The target is a bacterial addiction module antidote protein of the HigA family.

Target sequence: MSNKTAAIHPGEILREEFMRPMGISGYALAKGLHFLGIYEVVREERGISADTAIRLGKYFGLPAQFWLNLQNEYDLRLAEGSGAGKRVKPRSVETQARSRINS

Starting minibinder: SDEEAHRVRRLIVLDRFLLPVVENIVNHERDAPAAPERVEVVKFHYERHKDVDDPELQAILKKISDLLKELA

Computed backbone of the complex, before any changes:
């Protein structure tokens, strides 16, 4: 992570905000999801795919989109820390407004 | 630091999870009630974080609390 507000892996959220407070073991979660790969997510070694997000959403009674948004935020912070987009300039926008209509 | 990581984690949970979920419940409420387990999950996390000593997090928690009152 390239800054002091480090990107938070979705596995940390899953582990620390759901599993730990609710007393859900990795074993119980893997069984409930029918997905052994969830151990890798909990260990922050695997990201959340759409398939995993749907399983987590059904298991916890939340929208699958919540889990995908966690993954997207993590991916964006990592990419920003790696310099993605720093050489890209905004597209020039041609402005036709010469009228006094502005606020 | 561990405290800053905990703060960022709480911010994500409150802003990216709790607030949008309760906003969705309130915005789509009609005769069909929101699924009780969703409301219970929101309340569970609210209670876990409500005492955090952080003004930004408290502002988000206030929005969540106000929305939960609309469901009552």
């Amino acid at each position: 992570m390239s800054n002091k507000t480090a990107a938070i892996h979705p596995g940390e959220i899953l582990r620390e905000e759901f599993m730990r407070p609710m007393g859900i073991s990795g074993y119980a979660l893997a069984k409930g999801l029918h997905f052994l790969g969830i151990y890798e997510v909990v260990r922050e070694e695997r990201g959340i795919s759409a398939d995993t997000a749907i399983r987590l959403g059904k298991y916890f009674g939340l929208p699958a989109q919540f889990w995908l948004n966690l993954q997207n935020e993590y991916d964006l912070r990592l990419a920003e820390g790696s310099g993605a987009g720093k050489r890209v300039k905004p597209r020039s926008v041609e402005t036709q407004a010469r009228s006094r209509i502005n606020s | 630091s561990d405290e800053e990581a905990h703060r960022v984690r709480r911010l994500i949970v409150l802003d990216r999870f709790l607030l949008p979920v309760v906003e969705n419940i309130v915005n789509h409420e009609r005769d069909a009630p929101a699924a009780p387990e969703r409301v219970e999950v929101v309340k569970f996390h609210y209670e876990r974080h409500k005492d955090v000593d952080d003004p930004e997090l408290q502002a988000i928690l206030k929005k969540i609390s106000d929305l939960l009152k609309e469901l009552a």

All structures and binding effects described here come from computation rather than measurement.

## Step 1: E4D+V8A

What happens when E4D+V8A shortens two side chains in the binder's first helix?

Prediction: The pair is tolerated, and the starting design remains the reference, the design to beat. Alanine rests against target I8 as valine does, while position 4 has no lasting target contact either way.

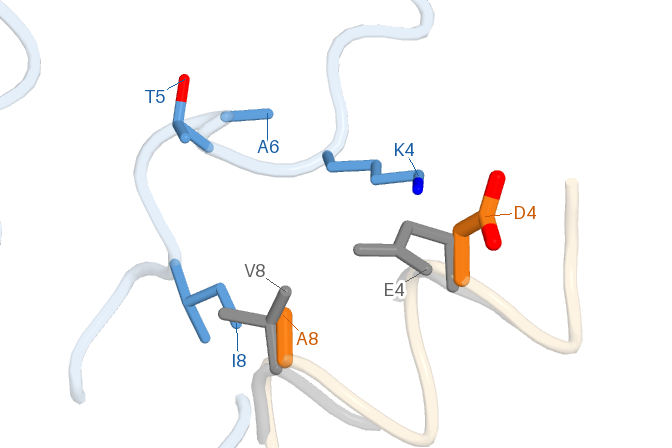
E4D+V8A near target T5 and I8, with old side chains gray, new ones orange and target residues blue. Only one of the repeated predictions is pictured each time, with dashes for its possible hydrogen bonds; the discussion ignores those that don't recur across predictions.

## Step 2: R16E+F17Y

Farther along that helix, how does R16E+F17Y fare?

Prediction: It scores about level with the reference and is not kept. Y17 trades target F18 and L62 for N69 and L70, retains F66, and hydrogen-bonds to the N69 backbone. R16 only grazes target F66 and E73, whereas E16 puts a negative charge beside E73, so a gain and a penalty may cancel.

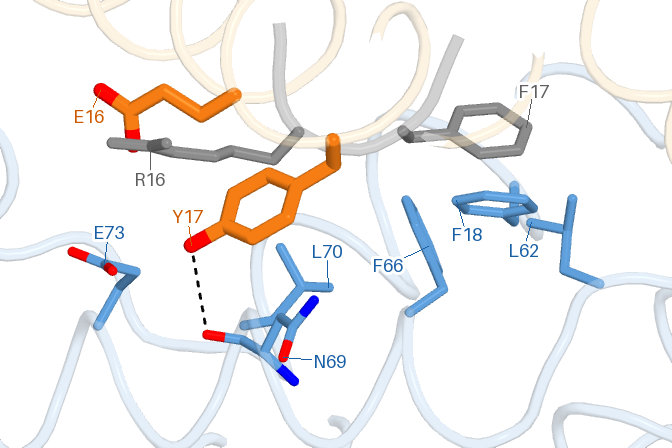
R16E+F17Y with target F18, L62, F66, N69, L70 and E73.

## Step 3: V8I+R16G

Does V8I+R16G, enlarging one side chain and removing another, make a difference?

Prediction: Computed binding hardly changes, and the reference stands. Isoleucine keeps valine's contact with target I8, and G16 just brushes target F66. The arginine seems to contribute little.

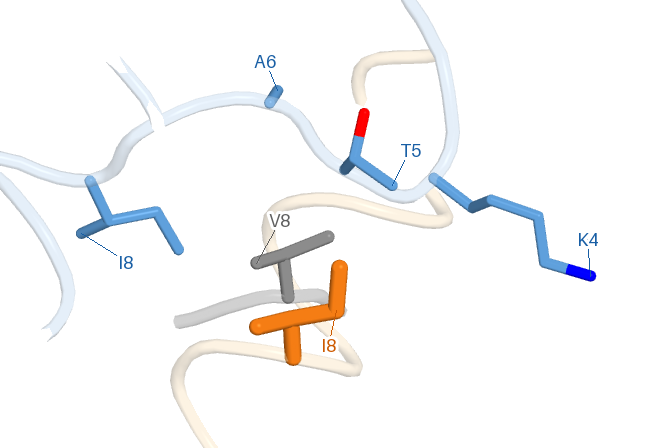
V8I beside target K4, T5, A6 and I8.

## Step 4: R16L+A32D

What about R16L+A32D, in helix 1 and a binder loop?

Prediction: The pair is advantageous and gives a new reference. L16 settles against target E73, which arginine only skims, and binder R38 gains contact with target P63. Position 32 holds no steady contact before or after. Leucine's closer packing is a plausible cause, though the substitutions are not tested separately.

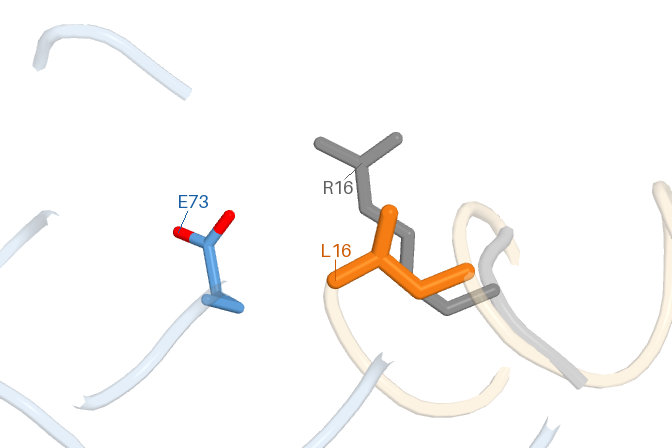
R16L beside target E73.

## Step 5: F44M

In the binder's second helix, what does F44M do?

Prediction: It is computed to be unfavorable and is dropped. F44 lies across target P21 and M22, while methionine reaches only M22, and binder V8 loses target I8. A flexible chain may fit this nonpolar patch less well than a flat, rigid ring.

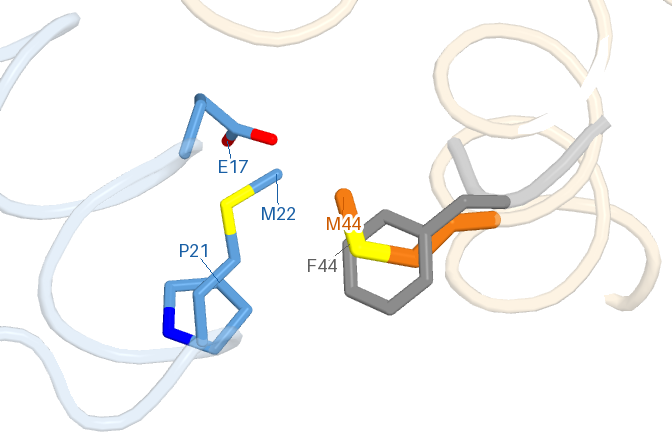
F44M with target E17, P21 and M22.

## Step 6: E4R+F44V

How does E4R+F44V compare with the reference?

Prediction: It scores below the reference, which stays. V44 gives up target P21 and M22, and position 4 still has no stable partner. Binder V8 also loses target T5, although binder R48 gains a hydrogen bond to the backbone of target E17. Valine is probably too short to replace the ring.

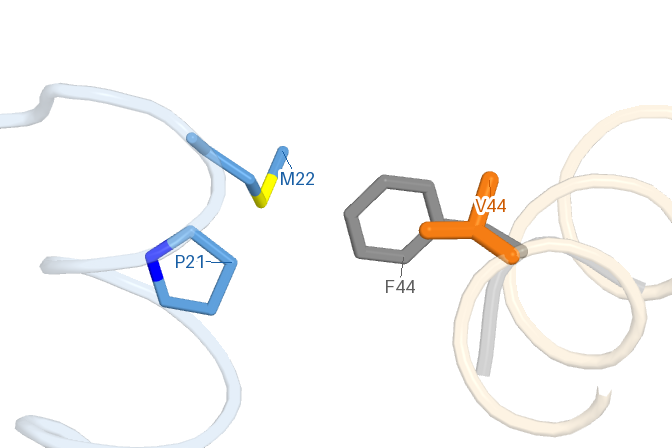
F44V with target P21 and M22.

## Step 7: E37W+F44N

What if E37W+F44N adds a ring at one site in helix 2 and removes one at another?

Prediction: The result is a poorer predicted binder and is set aside. W37 keeps glutamate's contact with target G61 and adds packing and a backbone hydrogen bond at F60. Small, polar N44 leaves target P21 and M22, and binder F17 moves from target F18 and L62 to N69 and L70. Losing F44 may outweigh anything tryptophan adds.

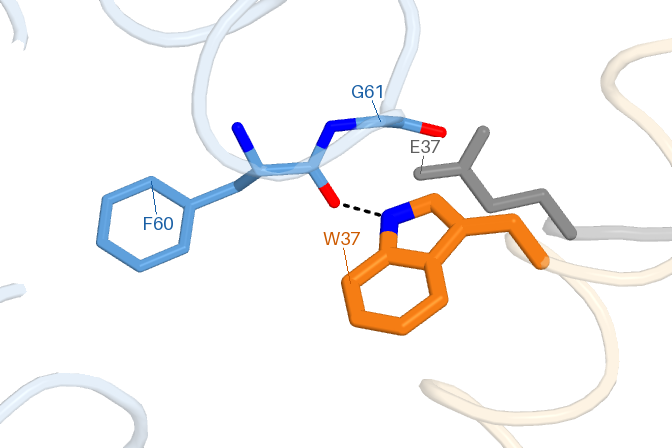
E37W beside target F60 and G61.

## Step 8: F17N+V22L

Back in helix 1, what follows from F17N+V22L?

Prediction: Binding is expected to improve, and this design becomes the reference. Of phenylalanine's target partners F18, L62 and F66, N17 retains only F66. However, binder L18 now meets target L62 and F66, and binder V21 meets P63. Position 22 makes no lasting target contact in either form. A smaller residue at 17 may let its nonpolar neighbors approach, or L22 may act within the binder.

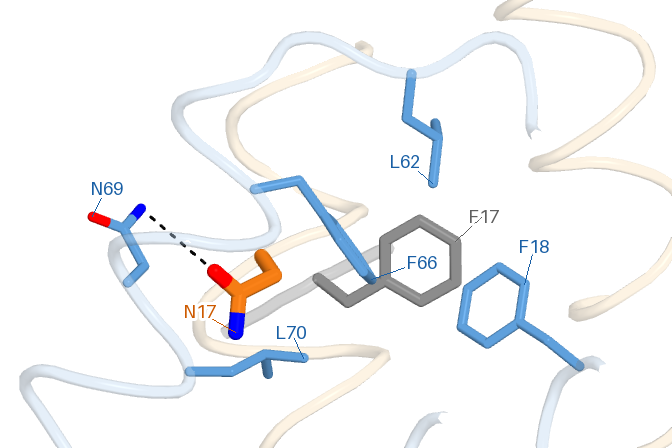
F17N with target F18, L62, F66, N69 and L70.

## Step 9: R9Q

What is the effect of R9Q, which leaves this helix 1 position polar but uncharged?

Prediction: It is severely damaging and is discarded. R9 lies along target E12, I13 and E16 and forms salt bridges with E12 and E17. The variant cannot be placed reliably on the target, suggesting that this acidic patch needs a positive partner.

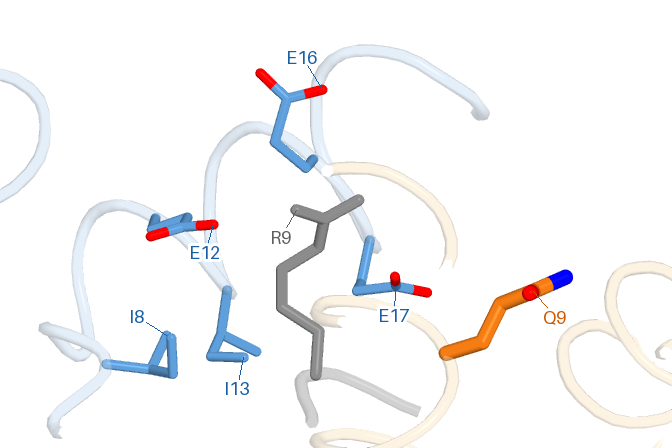
R9Q, laid onto the reference pose, with target E12, I13, E16 and E17.

## Step 10: L67G

Does L67G, in the binder's third helix, matter?

Prediction: It scores far above the reference and replaces it. Neither residue has a steady target contact, yet the binder shifts its seating. Binder H6 gains packing and a hydrogen bond with target E12, binder R9 leaves its E12 salt bridge and meets target I8, and binder V8 loses target T5. The contacts do not explain how position 67 brings this about.

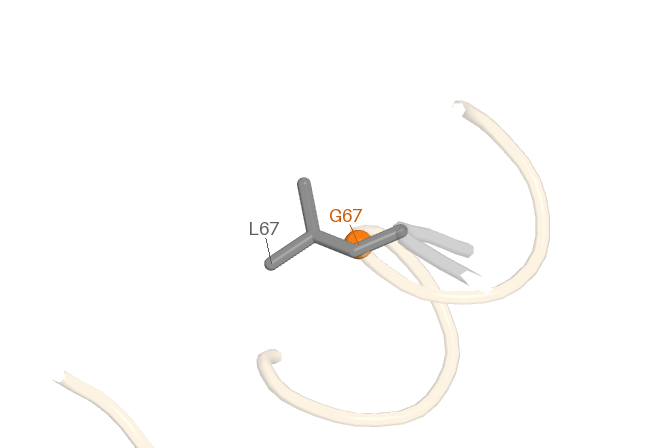
L67G, with no target residue near enough to draw.

## Step 11: D2E+F44Y

How does the design respond to D2E+F44Y?

Prediction: The pair is tolerated, leaving the reference unchanged. Position 2, in helix 1, loses a faint touch on target S2. Y44 keeps target M22 but not P21, while binder V41 gains target G61 and binder R9 loses I8. Methionine also misses P21 and is unfavorable, so an aromatic ring may matter more than that particular contact.

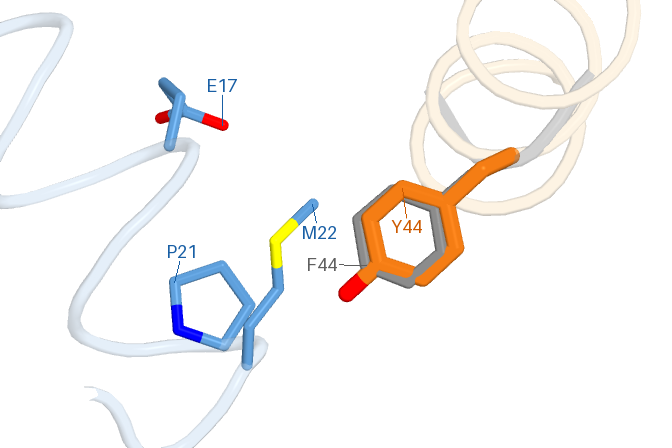
F44Y with target E17, P21 and M22.

## Step 12: R10K

What comes of R10K, exchanging one positive residue for another in helix 1?

Prediction: It greatly impairs computed binding, so arginine stays. R10 forms salt bridges with target E12 and E17 and lies against I8, I13 and E16, whereas lysine scarcely reaches E17. The binder shifts, its H6 releasing target E12 as its R9 returns there. Arginine's broad guanidinium group probably spans the two glutamates in a way that lysine's single amine cannot.

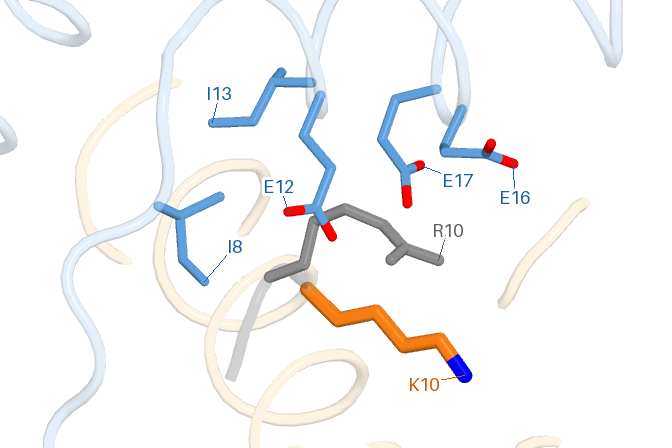
R10K with target I8, E12, I13, E16 and E17.

## Step 13: A5E

Does A5E, adding a negative charge early in helix 1, change anything?

Prediction: It is essentially neutral and is not carried forward. Neither side chain engages the target steadily, which likely explains the indifference.

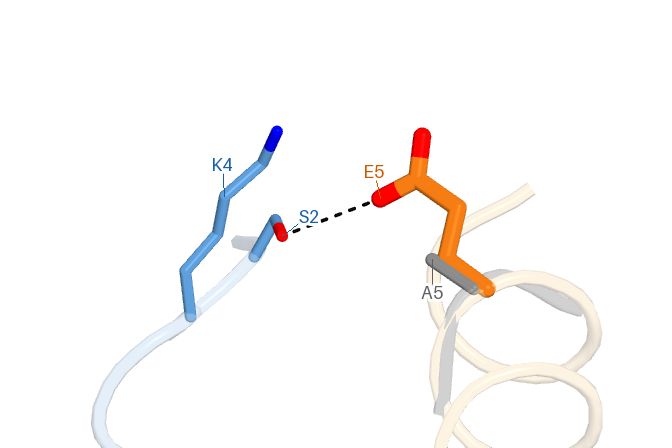
A5E near target S2 and K4.

## Step 14: D2K+E37D

Where does D2K+E37D land?

Prediction: It falls far below the reference and is dropped. K2 loses the slight touch on target S2, and D37 only grazes target G61, where E37 packs. The binder shifts, with its H6 and R10 losing contacts to target E12 and its R9 moving in. Aspartate's shorter reach may be responsible, but so may the charge reversal at position 2.

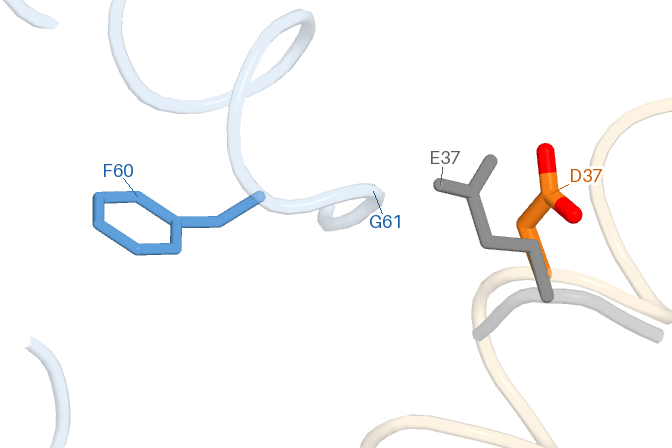
E37D beside target F60 and G61.

## Step 15: R38K

What does R38K do in helix 2?

Prediction: It is computed to be strongly unfavorable, and R38 is retained. Both residues lie against target P63, so the local contact offers no explanation. The visible difference is elsewhere: the binder shifts, and target E12 again loses contacts with binder H6 and R10 while pairing with R9.

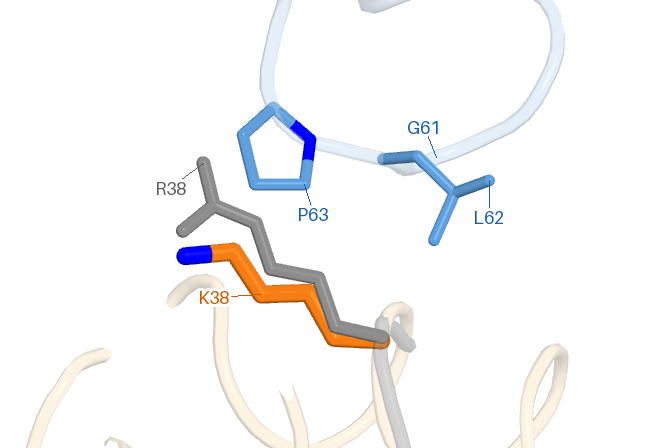
R38K with target G61, L62 and P63.

## Step 16: D2E+N17H

How does D2E+N17H, which puts a polar ring at position 17, perform?

Prediction: It roughly matches the reference, which remains. H17 keeps asparagine's contacts with target F66 and L70 and adds N69, while E2 no longer brushes target S2. Position 17 appears to accept either polar residue.

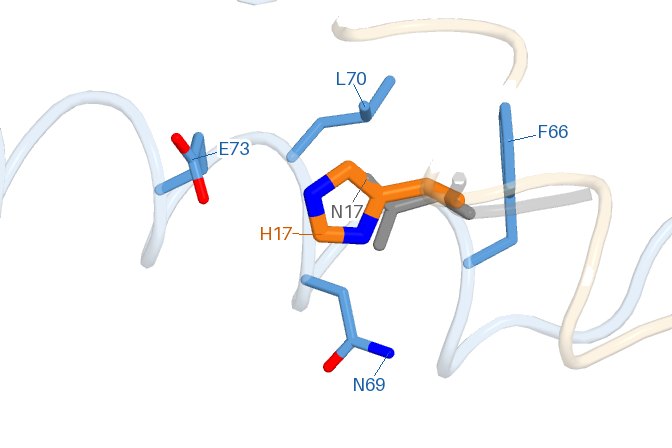
N17H with target F66, N69, L70 and E73.

## Step 17: D2S+V41A

What results from trimming helices 1 and 2 with D2S+V41A?

Prediction: This is a far poorer predicted binder and is not kept. Position 2 loses its glancing contact with target S2. A41 still touches target L62, but the binder shifts and its H6 and R10 lose contacts with target E12. Valine's extra bulk may support the reference pose, though its role is not isolated.

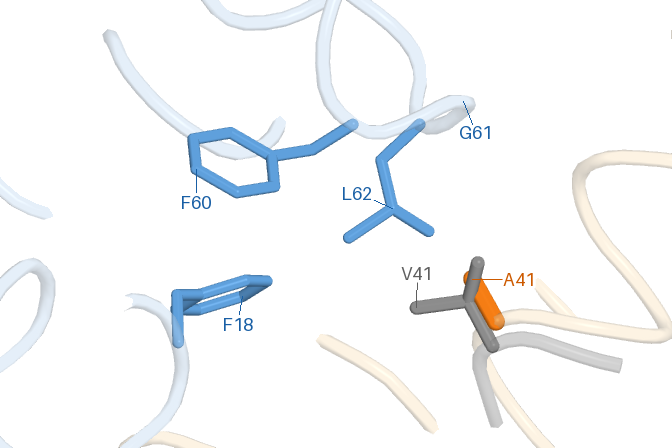
V41A with target F18, F60, G61 and L62.

## Step 18: D2T+H45Y

What should we expect from D2T+H45Y?

Prediction: The pair is highly damaging, so the reference holds. H45, in helix 2, rests on target E17 and F18. Tyrosine adds a hydrogen bond to E17 but loses F18, and T2 no longer skims target S2. The larger ring may fit poorly here despite its new bond.

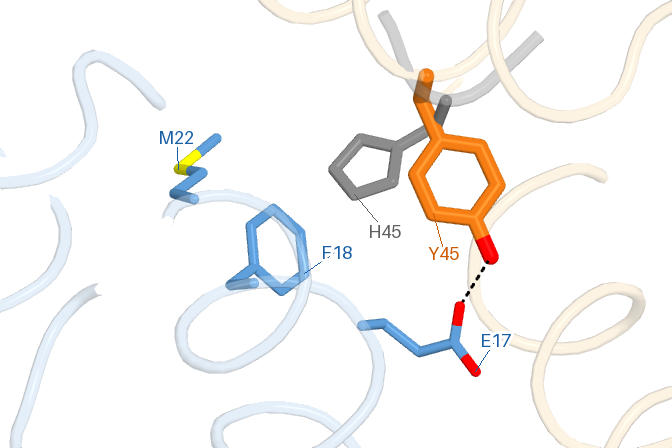
H45Y with target E17, F18 and M22.

## Step 19: D2P+G67L

What happens with D2P+G67L, which restores the leucine in helix 3?

Prediction: It scores about the same, and the reference is kept. P2 loses the faint contact with target S2, and position 67 remains away from the interface. The contacts do not explain why undoing L67G costs nothing evident here, which cautions against treating that glycine as essential.

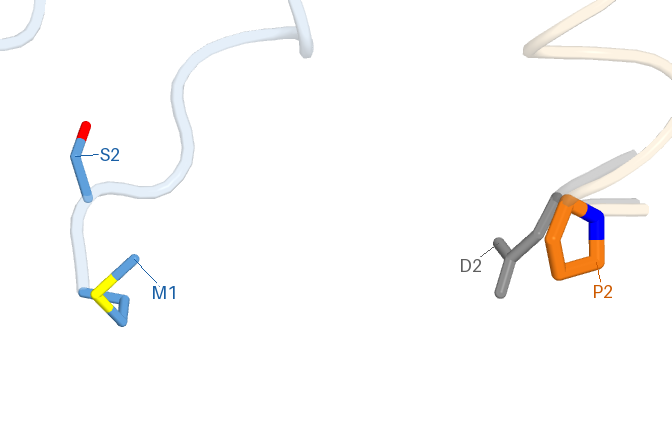
D2P near target M1 and S2.

## What the predictions favor

The best design carries R16L+A32D, F17N+V22L and L67G. It scores far above the start, with a confidently modelled interface.

Final sequence: SDEEAHRVRRLIVLDLNLLPVLENIVNHERDDPAAPERVEVVKFHYERHKDVDDPELQAILKKISDGLKELA

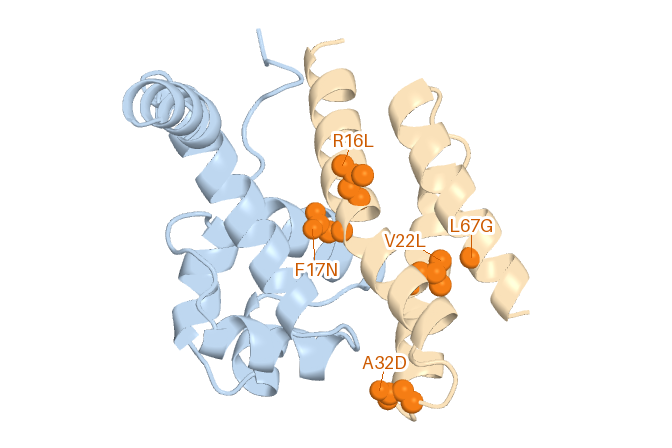
The final complex, with the target pale blue, the binder pale orange and side chains that differ from the start as orange spheres.

The predictions favor arginine facing the target's acidic E12 and E17. Binder R10 bridges both, supported by H6 at E12 and R48 at E17. Binder R9, tested only in the earlier pose, also appears worth keeping.

The target's nonpolar surface around F18, L62, P63 and F66 is met by aliphatic binder residues L14, L18, V21 and V41, with room for polar asparagine or histidine at 17. Target P21 and M22 favor an aromatic ring at binder position 44. Binder L16, E37, R38 and H45 are best retained, though of these only R38 is tested alone.

The predictions argue against lysine at 10 or 38, glutamine at 9 and loss of the ring at 44. From paired substitutions, they also discourage shortening 37 or 41 and placing tyrosine at 45. Even a substitution that preserves charge and local contact can unseat the modelled binder.